# Nanobody mutations against the control element Bcll

The target was the bacterial restriction-modification system control element Bcll.

Target sequence: MTDYKVVLKKIGLNFRVERTKKSLSQEKFAELANVHTNYIGKVERGEQNLTVRKIVELTNALDISVDSIFDINLN

Starting nanobody: QVQLQESGGGLVQPGGSLRLSCAASGFTFDDDLMYWVRQAPEKGLEWVSTIVGEENLTYYKDSVKGRFTVSRDNAKNTLYLQMNSLKPEDAAQYYCARDLGDYSSDLYFSYRGQGTQVTVSS

The predicted pose of the binder on its target:
């Protein structure tokens, strides 16, 4: 049985890894995604419930595929 | 205060090996994300490799997969990059960096040392 909170934490880690691959601060990522910096912090810690629309907006801001964020191991 | 100091660079022939070290002080390697970046002349910073927390999670730029290995020794507070099969395109100033990833946005800045130069003669 998959717990969505575990999925959010793993997705958040993938966002953090992808952001740092681009040498971006959380502030710069937030600027590109037109959100507050605290929102990026919550996303990366898995503390923000994300809609599909927000996932697409965030991945577009990083110029990465949605597939890369869902590359998670759930067991 | 957080400090990072890179070492281990030098001049090698193509196909050679180097092991870079990044000595950290002012913090411990808990669940922090640490990474290597490099900068060649007339280029911006380029991500090379990432290691995350106590999990054995490592990530590599495609062009270095199979040749580079990132590791950490928490007892020595030191990050390593083992570079094998070096190519001329790997020549750059190499830096280690830290991402804090905590609740405070003021602590998300990447910290870098002065870097260590890798030169591949050809």
């Amino acid at each position: 049985m998959t717990d969505y909170k575990v999925v959010l934490k793993k997705i958040g880690l993938n966002f953090r890894v992808e952001r740092t691959k681009k040498s971006l601060s959380q502030e710069k990522f937030a600027e590109l995604a037109n959100v507050h910096t605290n929102y990026i912090g919550k996303v990366e810690r898995g503390e923000q419930n994300l809609t599909v629309r927000k996932i697409v907006e965030l991945t577009n801001a990083l110029d990465i595929s949605v597939d890369s964020i869902f590359d998670i191991n759930l067991n | 205060q957080v400090q990072l100091q890179e070492s281990g660079g030098g001049l090698v022939q193509p196909g050679g090996s180097l092991r870079l070290s990044c000595a950290a002080s002012g913090f411990t390697f808990d669940d922090d994300l640490m990474y290597w970046v490099r900068q060649a002349p007339e280029k911006g910073l380029e991500w090379v490799s990432t290691i995350v927390g106590e999990e054995n999670l490592t990530y590599y730029k495609d062009s270095v997969k199979g040749r580079f290995t990132v590791s950490r020794d928490n007892a020595k507070n030191t990050l390593y990059l083992q570079m094998n099969s070096l190519k001329p395109e790997d020549a750059a100033q190499y830096y280690c960096a830290r991402d804090l990833g905590d609740y405070s946005s003021d602590l998300y800045f990447s910290y870098r040392g002065q870097g260590t130069q890798v030169t591949v003669s050809s």

All structures, and every gain, loss or retention of binding, were computed rather than measured.

## D99P and G101L

Predicted binding strength for the D99P/G101L mutant was lower than for the parent sequence, here the starting nanobody. In the binder's CDR3, D99 had formed salt bridges with target R16 and R19, made a backbone hydrogen bond to R16 and rested against T20, while G101 grazed target R16 and R45. The mutant could not be placed reliably. Losing the acid was a plausible cause, although the mutations were not separated.

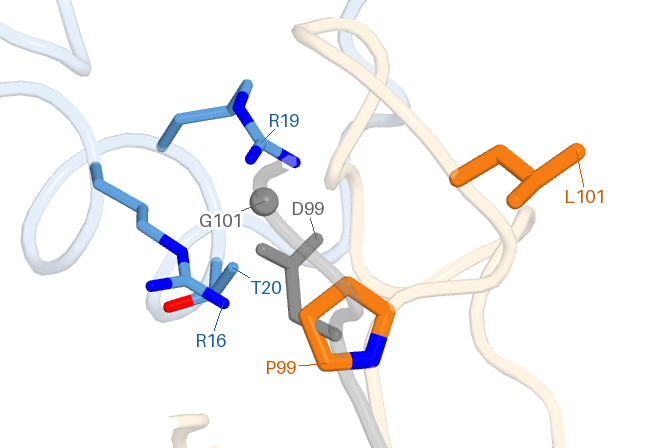
D99P and G101L overlaid on the parent pose near target R16, R19 and T20, with old side chains gray, new ones orange and target residues blue. Throughout, dashed lines are the polar contacts of just the one model drawn; the text goes by what most predictions agree on, which may be fewer bonds.

## D106G

The binder bearing D106G was predicted to stick to the target less well than the parent sequence. D106, in CDR3, had made no consistent contact with the target, yet the mutant had no dependable binding position. The contacts did not explain this loss.

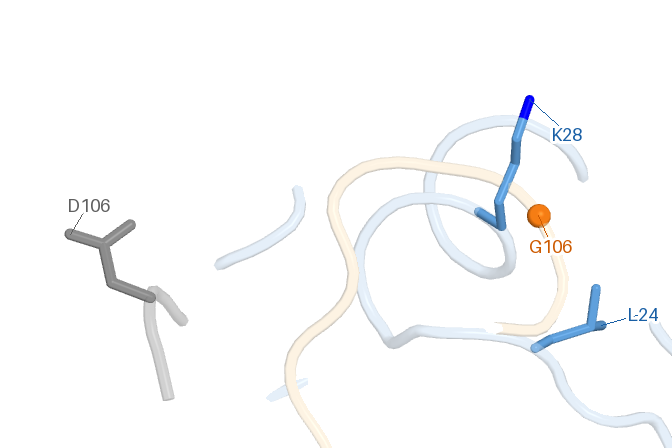
D106G overlaid on the parent pose, with target L24 and K28.

## L33Y and Y103R

The L33Y/Y103R form gripped the target less tightly in the prediction. Binder L33, in CDR1, had nestled against target R16, V17 and T20, and Y103, in CDR3, against target R45. No convincing complex emerged. Tyrosine may have been too bulky at 33, or the new arginine may have been repelled by R45.

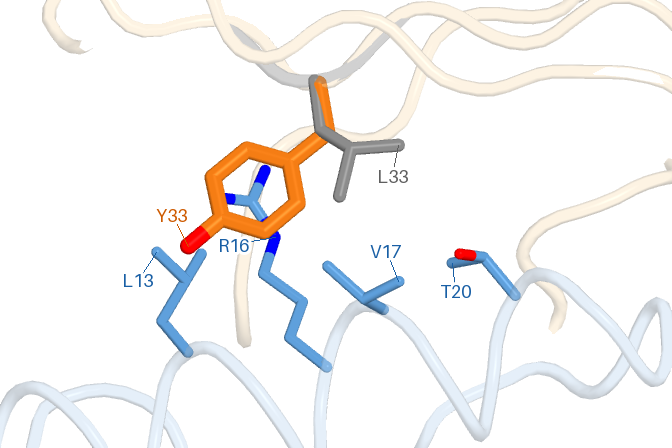
L33Y overlaid on the parent pose, with target L13, R16, V17 and T20.

## L57I and F109K

Computed binding strength for the L57I/F109K mutant was higher than for the parent sequence, and both mutations were carried forward. Binder position 57, in CDR2, only brushed target L13 as either leucine or isoleucine, and position 109, in CDR3, had no lasting contact before or after. Binder Y59 gained a hydrogen bond to target N14, suggesting an indirect benefit that could not be assigned to either mutation.

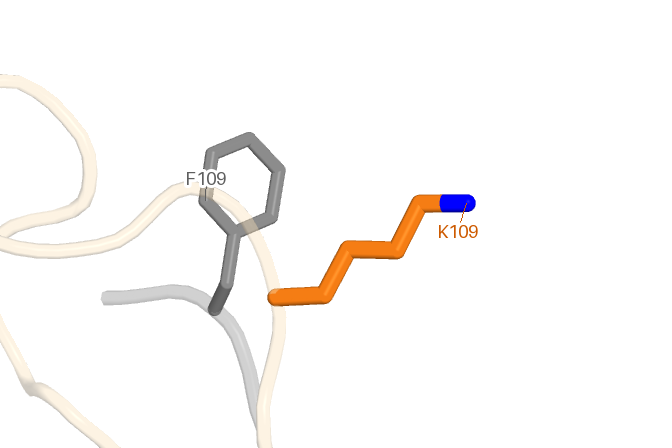
F109K, with no target residue near enough to be drawn.

## L33Q and Y59D

The binder bearing L33Q and Y59D was expected to stick far worse than the parent sequence. Binder L33 and the CDR2 residue Y59 had both leaned on target V17, with Y59 also bonding to target N14. The mutant's placement was uncertain. Two polar replacements probably left the nonpolar valine poorly covered.

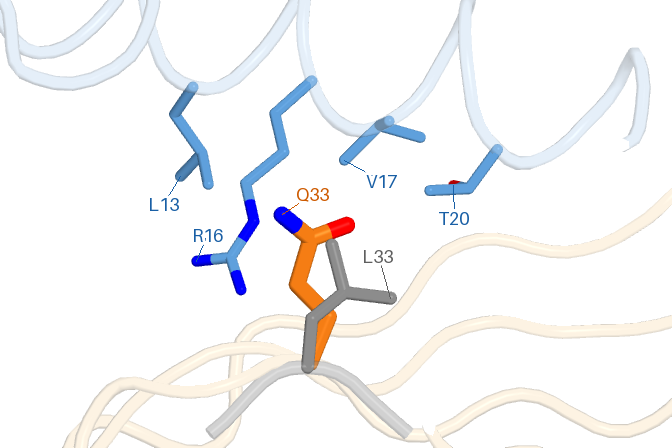
L33Q overlaid on the parent pose, with target L13, R16, V17 and T20.

## D32I and D99N

The D32I/D99N form was predicted to grip the target much less tightly. Binder D32, in CDR1, had no regular partner, whereas D99 had paired with target R16 and R19. No reliable arrangement was found for the mutant. Asparagine keeps roughly the shape of aspartate without its charge, so lost salt bridges were a likely cause, though D32I may have contributed.

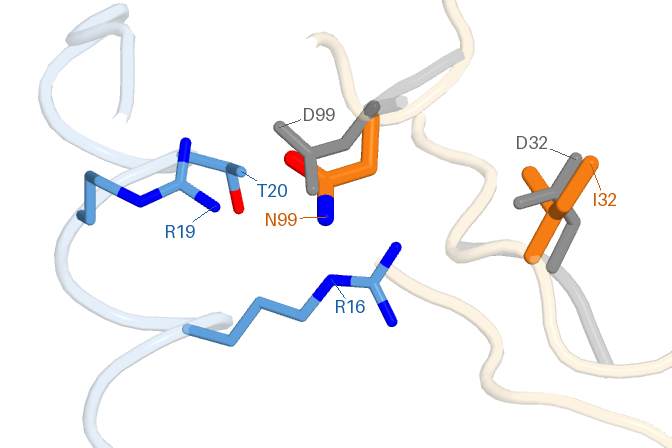
D99N and D32I overlaid on the parent pose, with target R16, R19 and T20.

## L33Q

Modelled binding strength for L33Q alone was far lower than for the parent sequence. The leucine had lain against target R16, V17 and T20, and with glutamine the binder had no well-defined position. This mutation was thus enough for a large loss without Y59D, probably because a polar amide suited that patch of helix poorly.

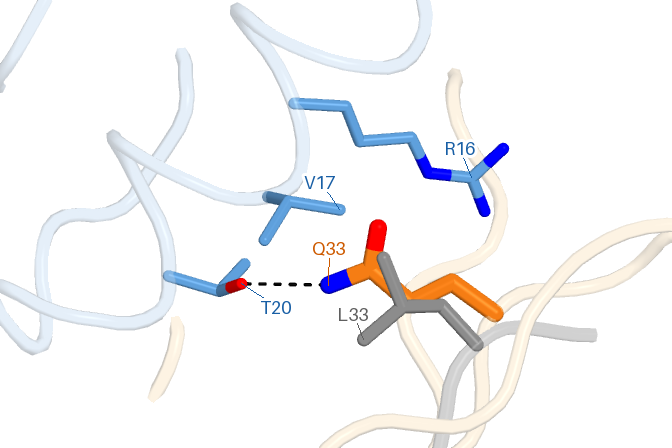
L33Q beside target R16, V17 and T20.

## Y35W and G101A

The binder bearing Y35W and G101A stuck less well than the parent sequence in the prediction. Binder Y35, in CDR1, had touched target T20, and G101 had lightly met target R16 and Q26. The new contacts could not be established. Tryptophan may have crowded T20, but its effect was not separated from that of the alanine.

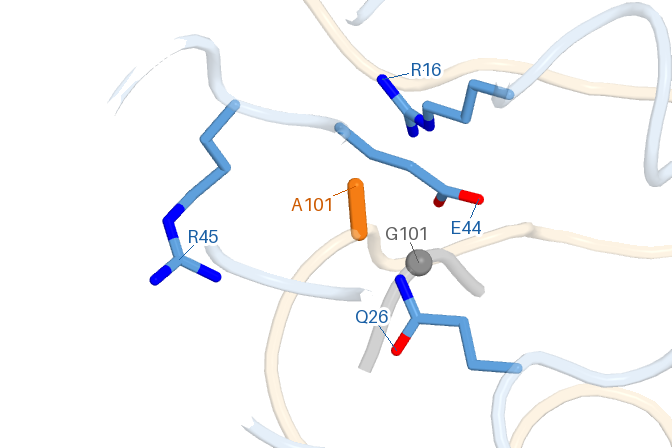
G101A beside target R16, Q26, E44 and R45.

## G101L

The G101L form was predicted to grip the target far more tightly, and it became the parent sequence. Where glycine had skimmed target R16 and Q26, leucine only just reached target R45, but the binder shifted on the target. Binder D106 gained a backbone hydrogen bond to R45 and L107 settled against target Q26 and T37, while Y59 lost its bond to target N14.

The gain seemed to come from repositioning CDR3 more than from the leucine's own contact. It also pointed to proline as the problem in D99P/G101L, although that mutant had a different parent.

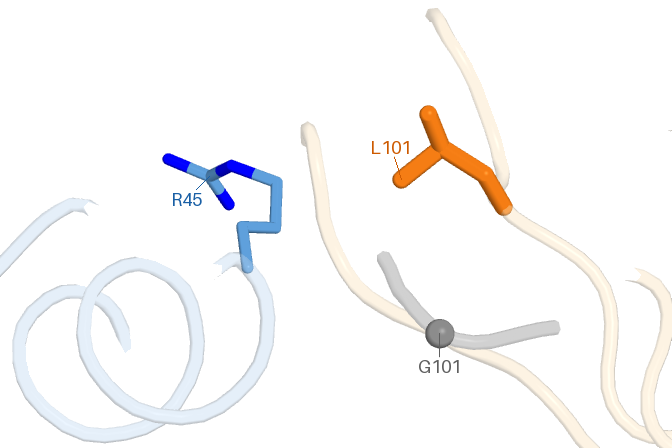
G101L beside target R45, with the previous binder overlaid on the new pose.

## D106Y and Y108W

Predicted binding strength for the D106Y/Y108W mutant was about level with the parent sequence, which was retained. Binder position 106 kept its backbone hydrogen bond to target R45. W108, like the tyrosine before it, lay against target R16, Q26, E44 and R45 and made a backbone hydrogen bond to Q26. Backbone bonds can survive a change of side chain, and either aromatic ring apparently sufficed at 108.

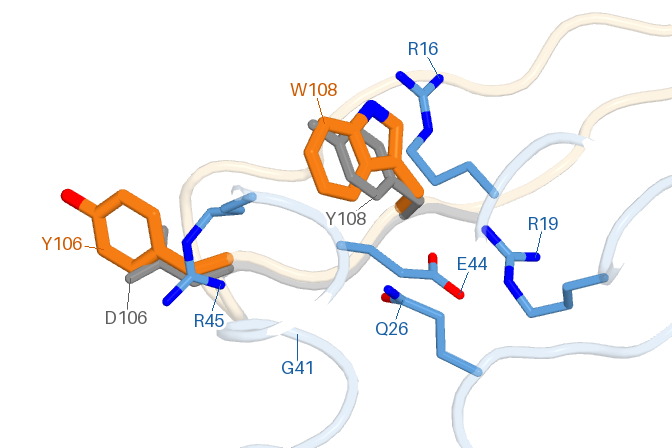
Y108W and D106Y among target R16, R19, Q26, G41, E44 and R45.

## V52L and D99E

The binder bearing V52L and D99E was computed to stick far worse than the parent sequence. Binder V52, in CDR2, had sat against target L13, and D99 had bridged target R16 and R19. The mutant gave no trustworthy complex. Both mutations preserved chemistry while adding a carbon, so the extra length at one or both sites may have spoiled the fit.

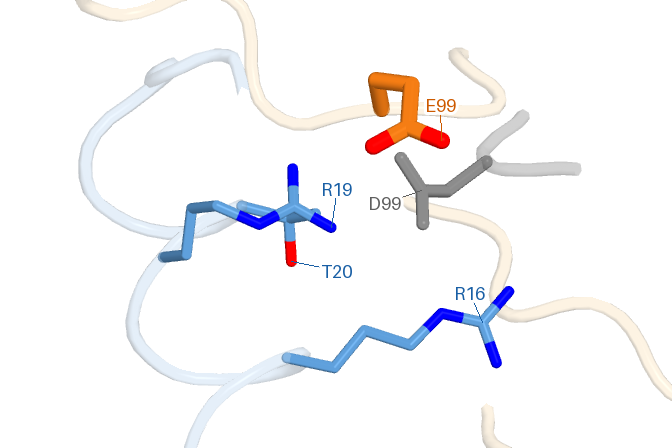
D99E overlaid on the parent pose, with target R16, R19 and T20.

## L33D

The L33D form had a far weaker predicted grip on the target. With aspartate replacing the leucine that had covered target R16, V17 and T20, the binder could not be positioned with confidence. Even with an arginine nearby, this site appeared to need nonpolar contact more than negative charge.

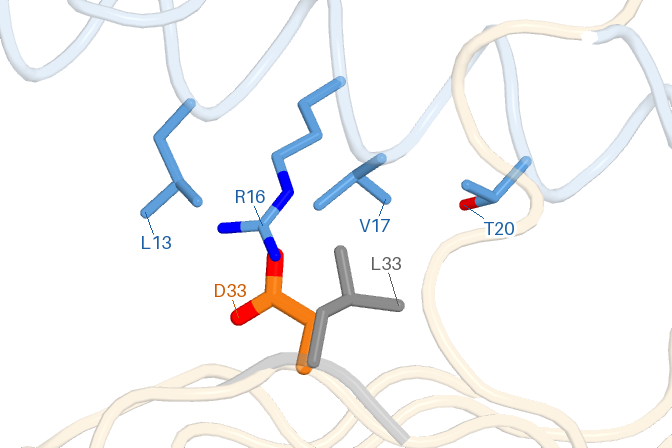
L33D overlaid on the parent pose, with target L13, R16, V17 and T20.

## D99E and D106G

Computed binding strength for the D99E/D106G mutant was higher than for the parent sequence, and both mutations were kept. Binder E99 preserved the salt bridges to target R16 and R19 and the contact with T20, but not the backbone hydrogen bond to R16. G106 retained the backbone bond to target R45. Elsewhere, binder D32 gained a salt bridge with R16, and Y108 lost contact with R45.

The added salt bridge may explain the gain, but neither mutation could be credited alone. Glutamate was tolerated here, casting suspicion on V52L in the earlier pair. D106G had hurt the starting nanobody, so its effect seemed to depend on the surrounding sequence.

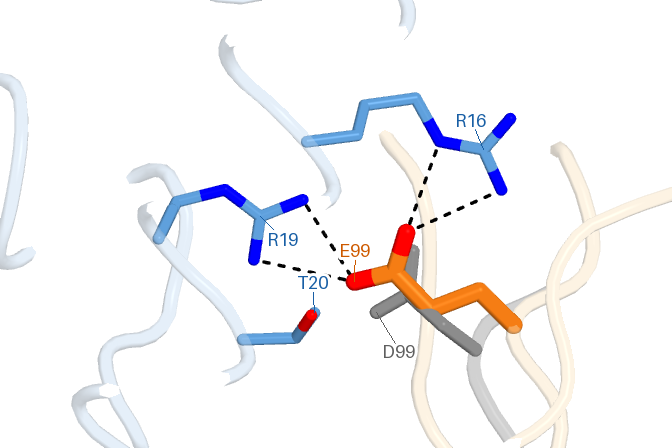
D99E beside target R16, R19 and T20.

## D32W and I57A

The binder bearing D32W and I57A was expected to stick much less well than the parent sequence. Binder D32 had been paired with target R16, while I57 made only glancing contact with target K10. The mutant's binding position was unresolved. Trading a salt bridge for a bulky neutral ring seemed the likelier cause, though I57A was not tested alone.

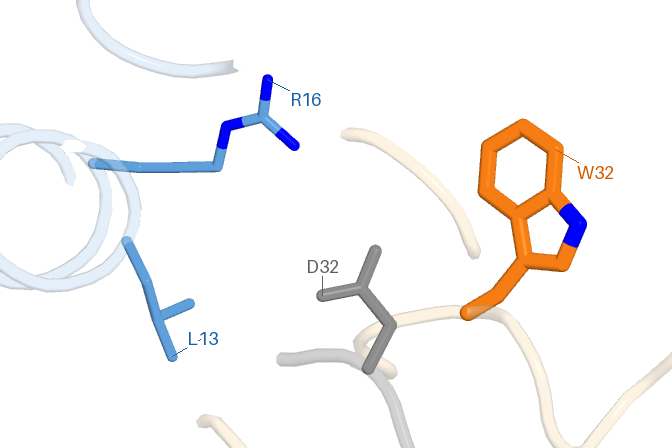
D32W beside target L13 and R16.

## E55G

The E55G form gripped the target about as tightly in the prediction and was not carried forward. Binder E55, in CDR2, had touched and hydrogen-bonded to target N75, whereas glycine made no persistent contact. That interaction with the last residue of the target chain apparently contributed little.

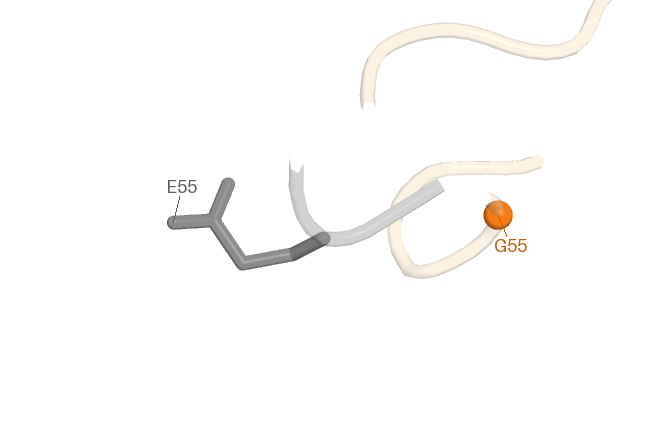
E55G, with the previous binder overlaid on the new pose and no target residue near enough to be drawn.

## L33G and L107F

Predicted binding strength for the L33G/L107F mutant was far lower than for the parent sequence. Binder L33 had contacted target R16 and V17, and L107 target Q26 and T37. No dependable complex was obtained. Removing the side chain at 33 would fit the earlier losses there, but phenylalanine might also have crowded its site.

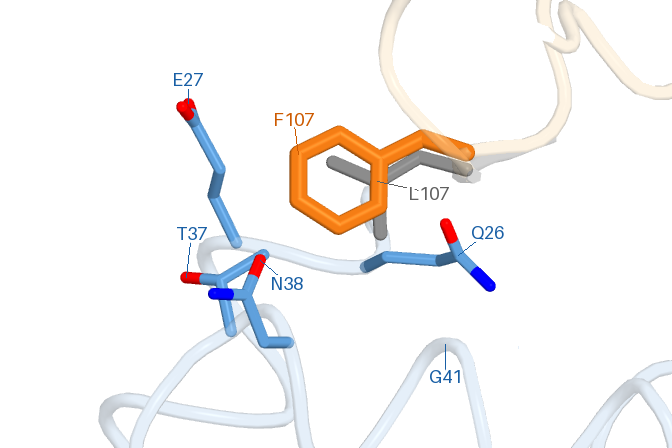
L107F beside target Q26, E27, T37, N38 and G41.

## E55D

The binder bearing E55D was modelled as sticking about as well as the parent sequence, which stayed in place. The shorter acid lost both the contact and the hydrogen bond with target N75. As with glycine, this suggested that the interaction was dispensable.

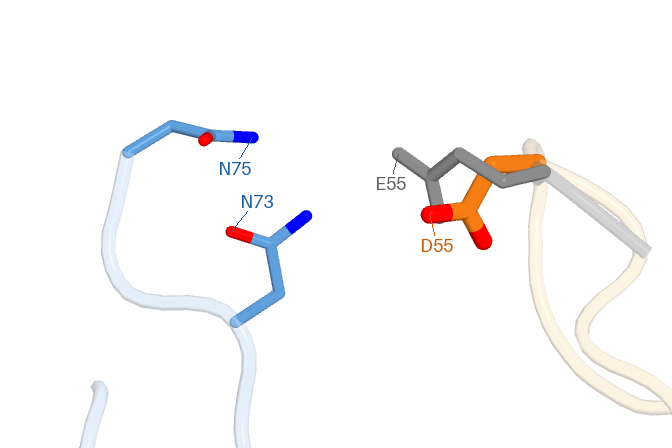
E55D beside target N73 and N75.

## E55G and L101Y

The E55G/L101Y form was predicted to grip the target less tightly. Binder position 55 again lost target N75, while Y101 lay against target R45, as leucine did in the parent sequence. Because E55G alone had been about neutral, L101Y was the probable cause. The contacts did not show why, though a large ring may have suited the loop less well.

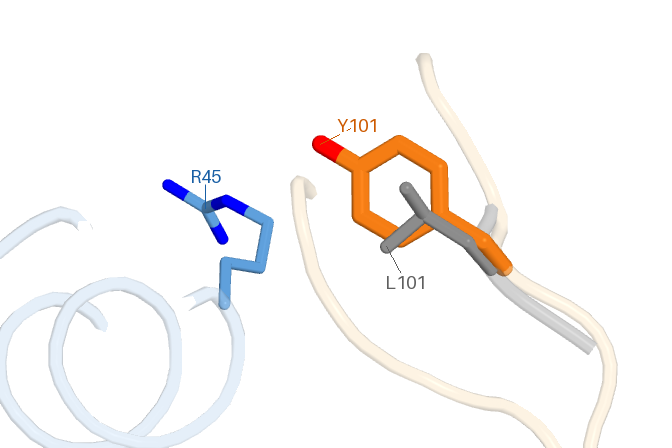
L101Y beside target R45.

## E99W and L101W

Computed binding strength for the E99W/L101W mutant was far lower than for the parent sequence. Binder W99 rested on target R16 and R19 and hydrogen-bonded to T20, but the glutamate's salt bridges were gone. W101 reached target G41 as well as R45. Binder W47 gained contact with target T20 and K109 a salt bridge with target E27, while G106 lost its backbone bond to R45. The new contacts apparently could not make up for the lost charge pairing and backbone bond.

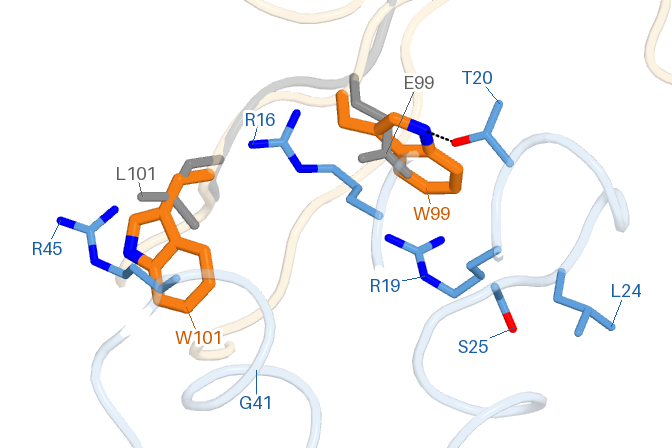
E99W and L101W among target residues including R16, R19, T20, G41 and R45.

## The final design

The best design was the D99E/D106G mutant, which also carried L57I, G101L and F109K. It was predicted to bind far better than the starting nanobody, and its interface was modelled with confidence.

Final sequence: QVQLQESGGGLVQPGGSLRLSCAASGFTFDDDLMYWVRQAPEKGLEWVSTIVGEENITYYKDSVKGRFTVSRDNAKNTLYLQMNSLKPEDAAQYYCARELLDYSSGLYKSYRGQGTQVTVSS

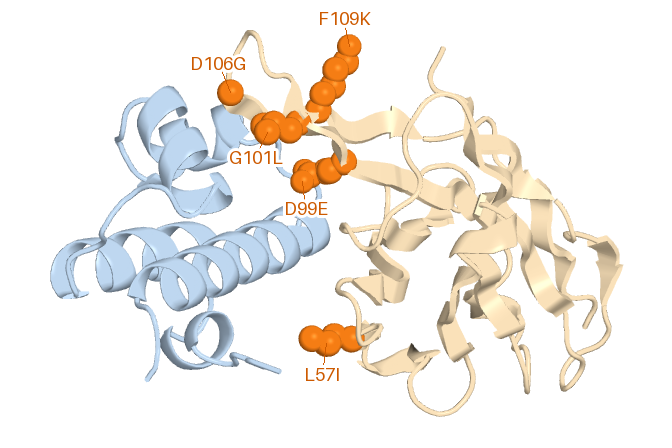
The final complex, with the target pale blue, the binder pale orange and side chains that differ from the start as orange spheres.

## What the predictions favored

The predictions favored an acid at binder position 99, facing target R16 and R19, supported in the final design by binder D32. Along the same target helix they favored nonpolar and aromatic contacts: binder L33 on R16 and V17, V52 on L13, Y35 on T20, Y59 on V17 and K21, and the framework residue W47 on K21. The evidence was firmest for L33, where single mutations isolated the effect, while W47 was never varied.

In CDR3, leucine was favored at 101, with a backbone hydrogen bond from 106 to target R45, L107 against target Q26 and T37, and tyrosine or tryptophan at 108. Position 55 tolerated glycine or aspartate.

The clearest things to avoid were polar residues at 33 and loss of the charge at 99, although the latter was only tested alongside other mutations. Paired mutations also argued, more tentatively, against aromatic rings at 101 and larger side chains at 32, 33, 35, 52 and 107.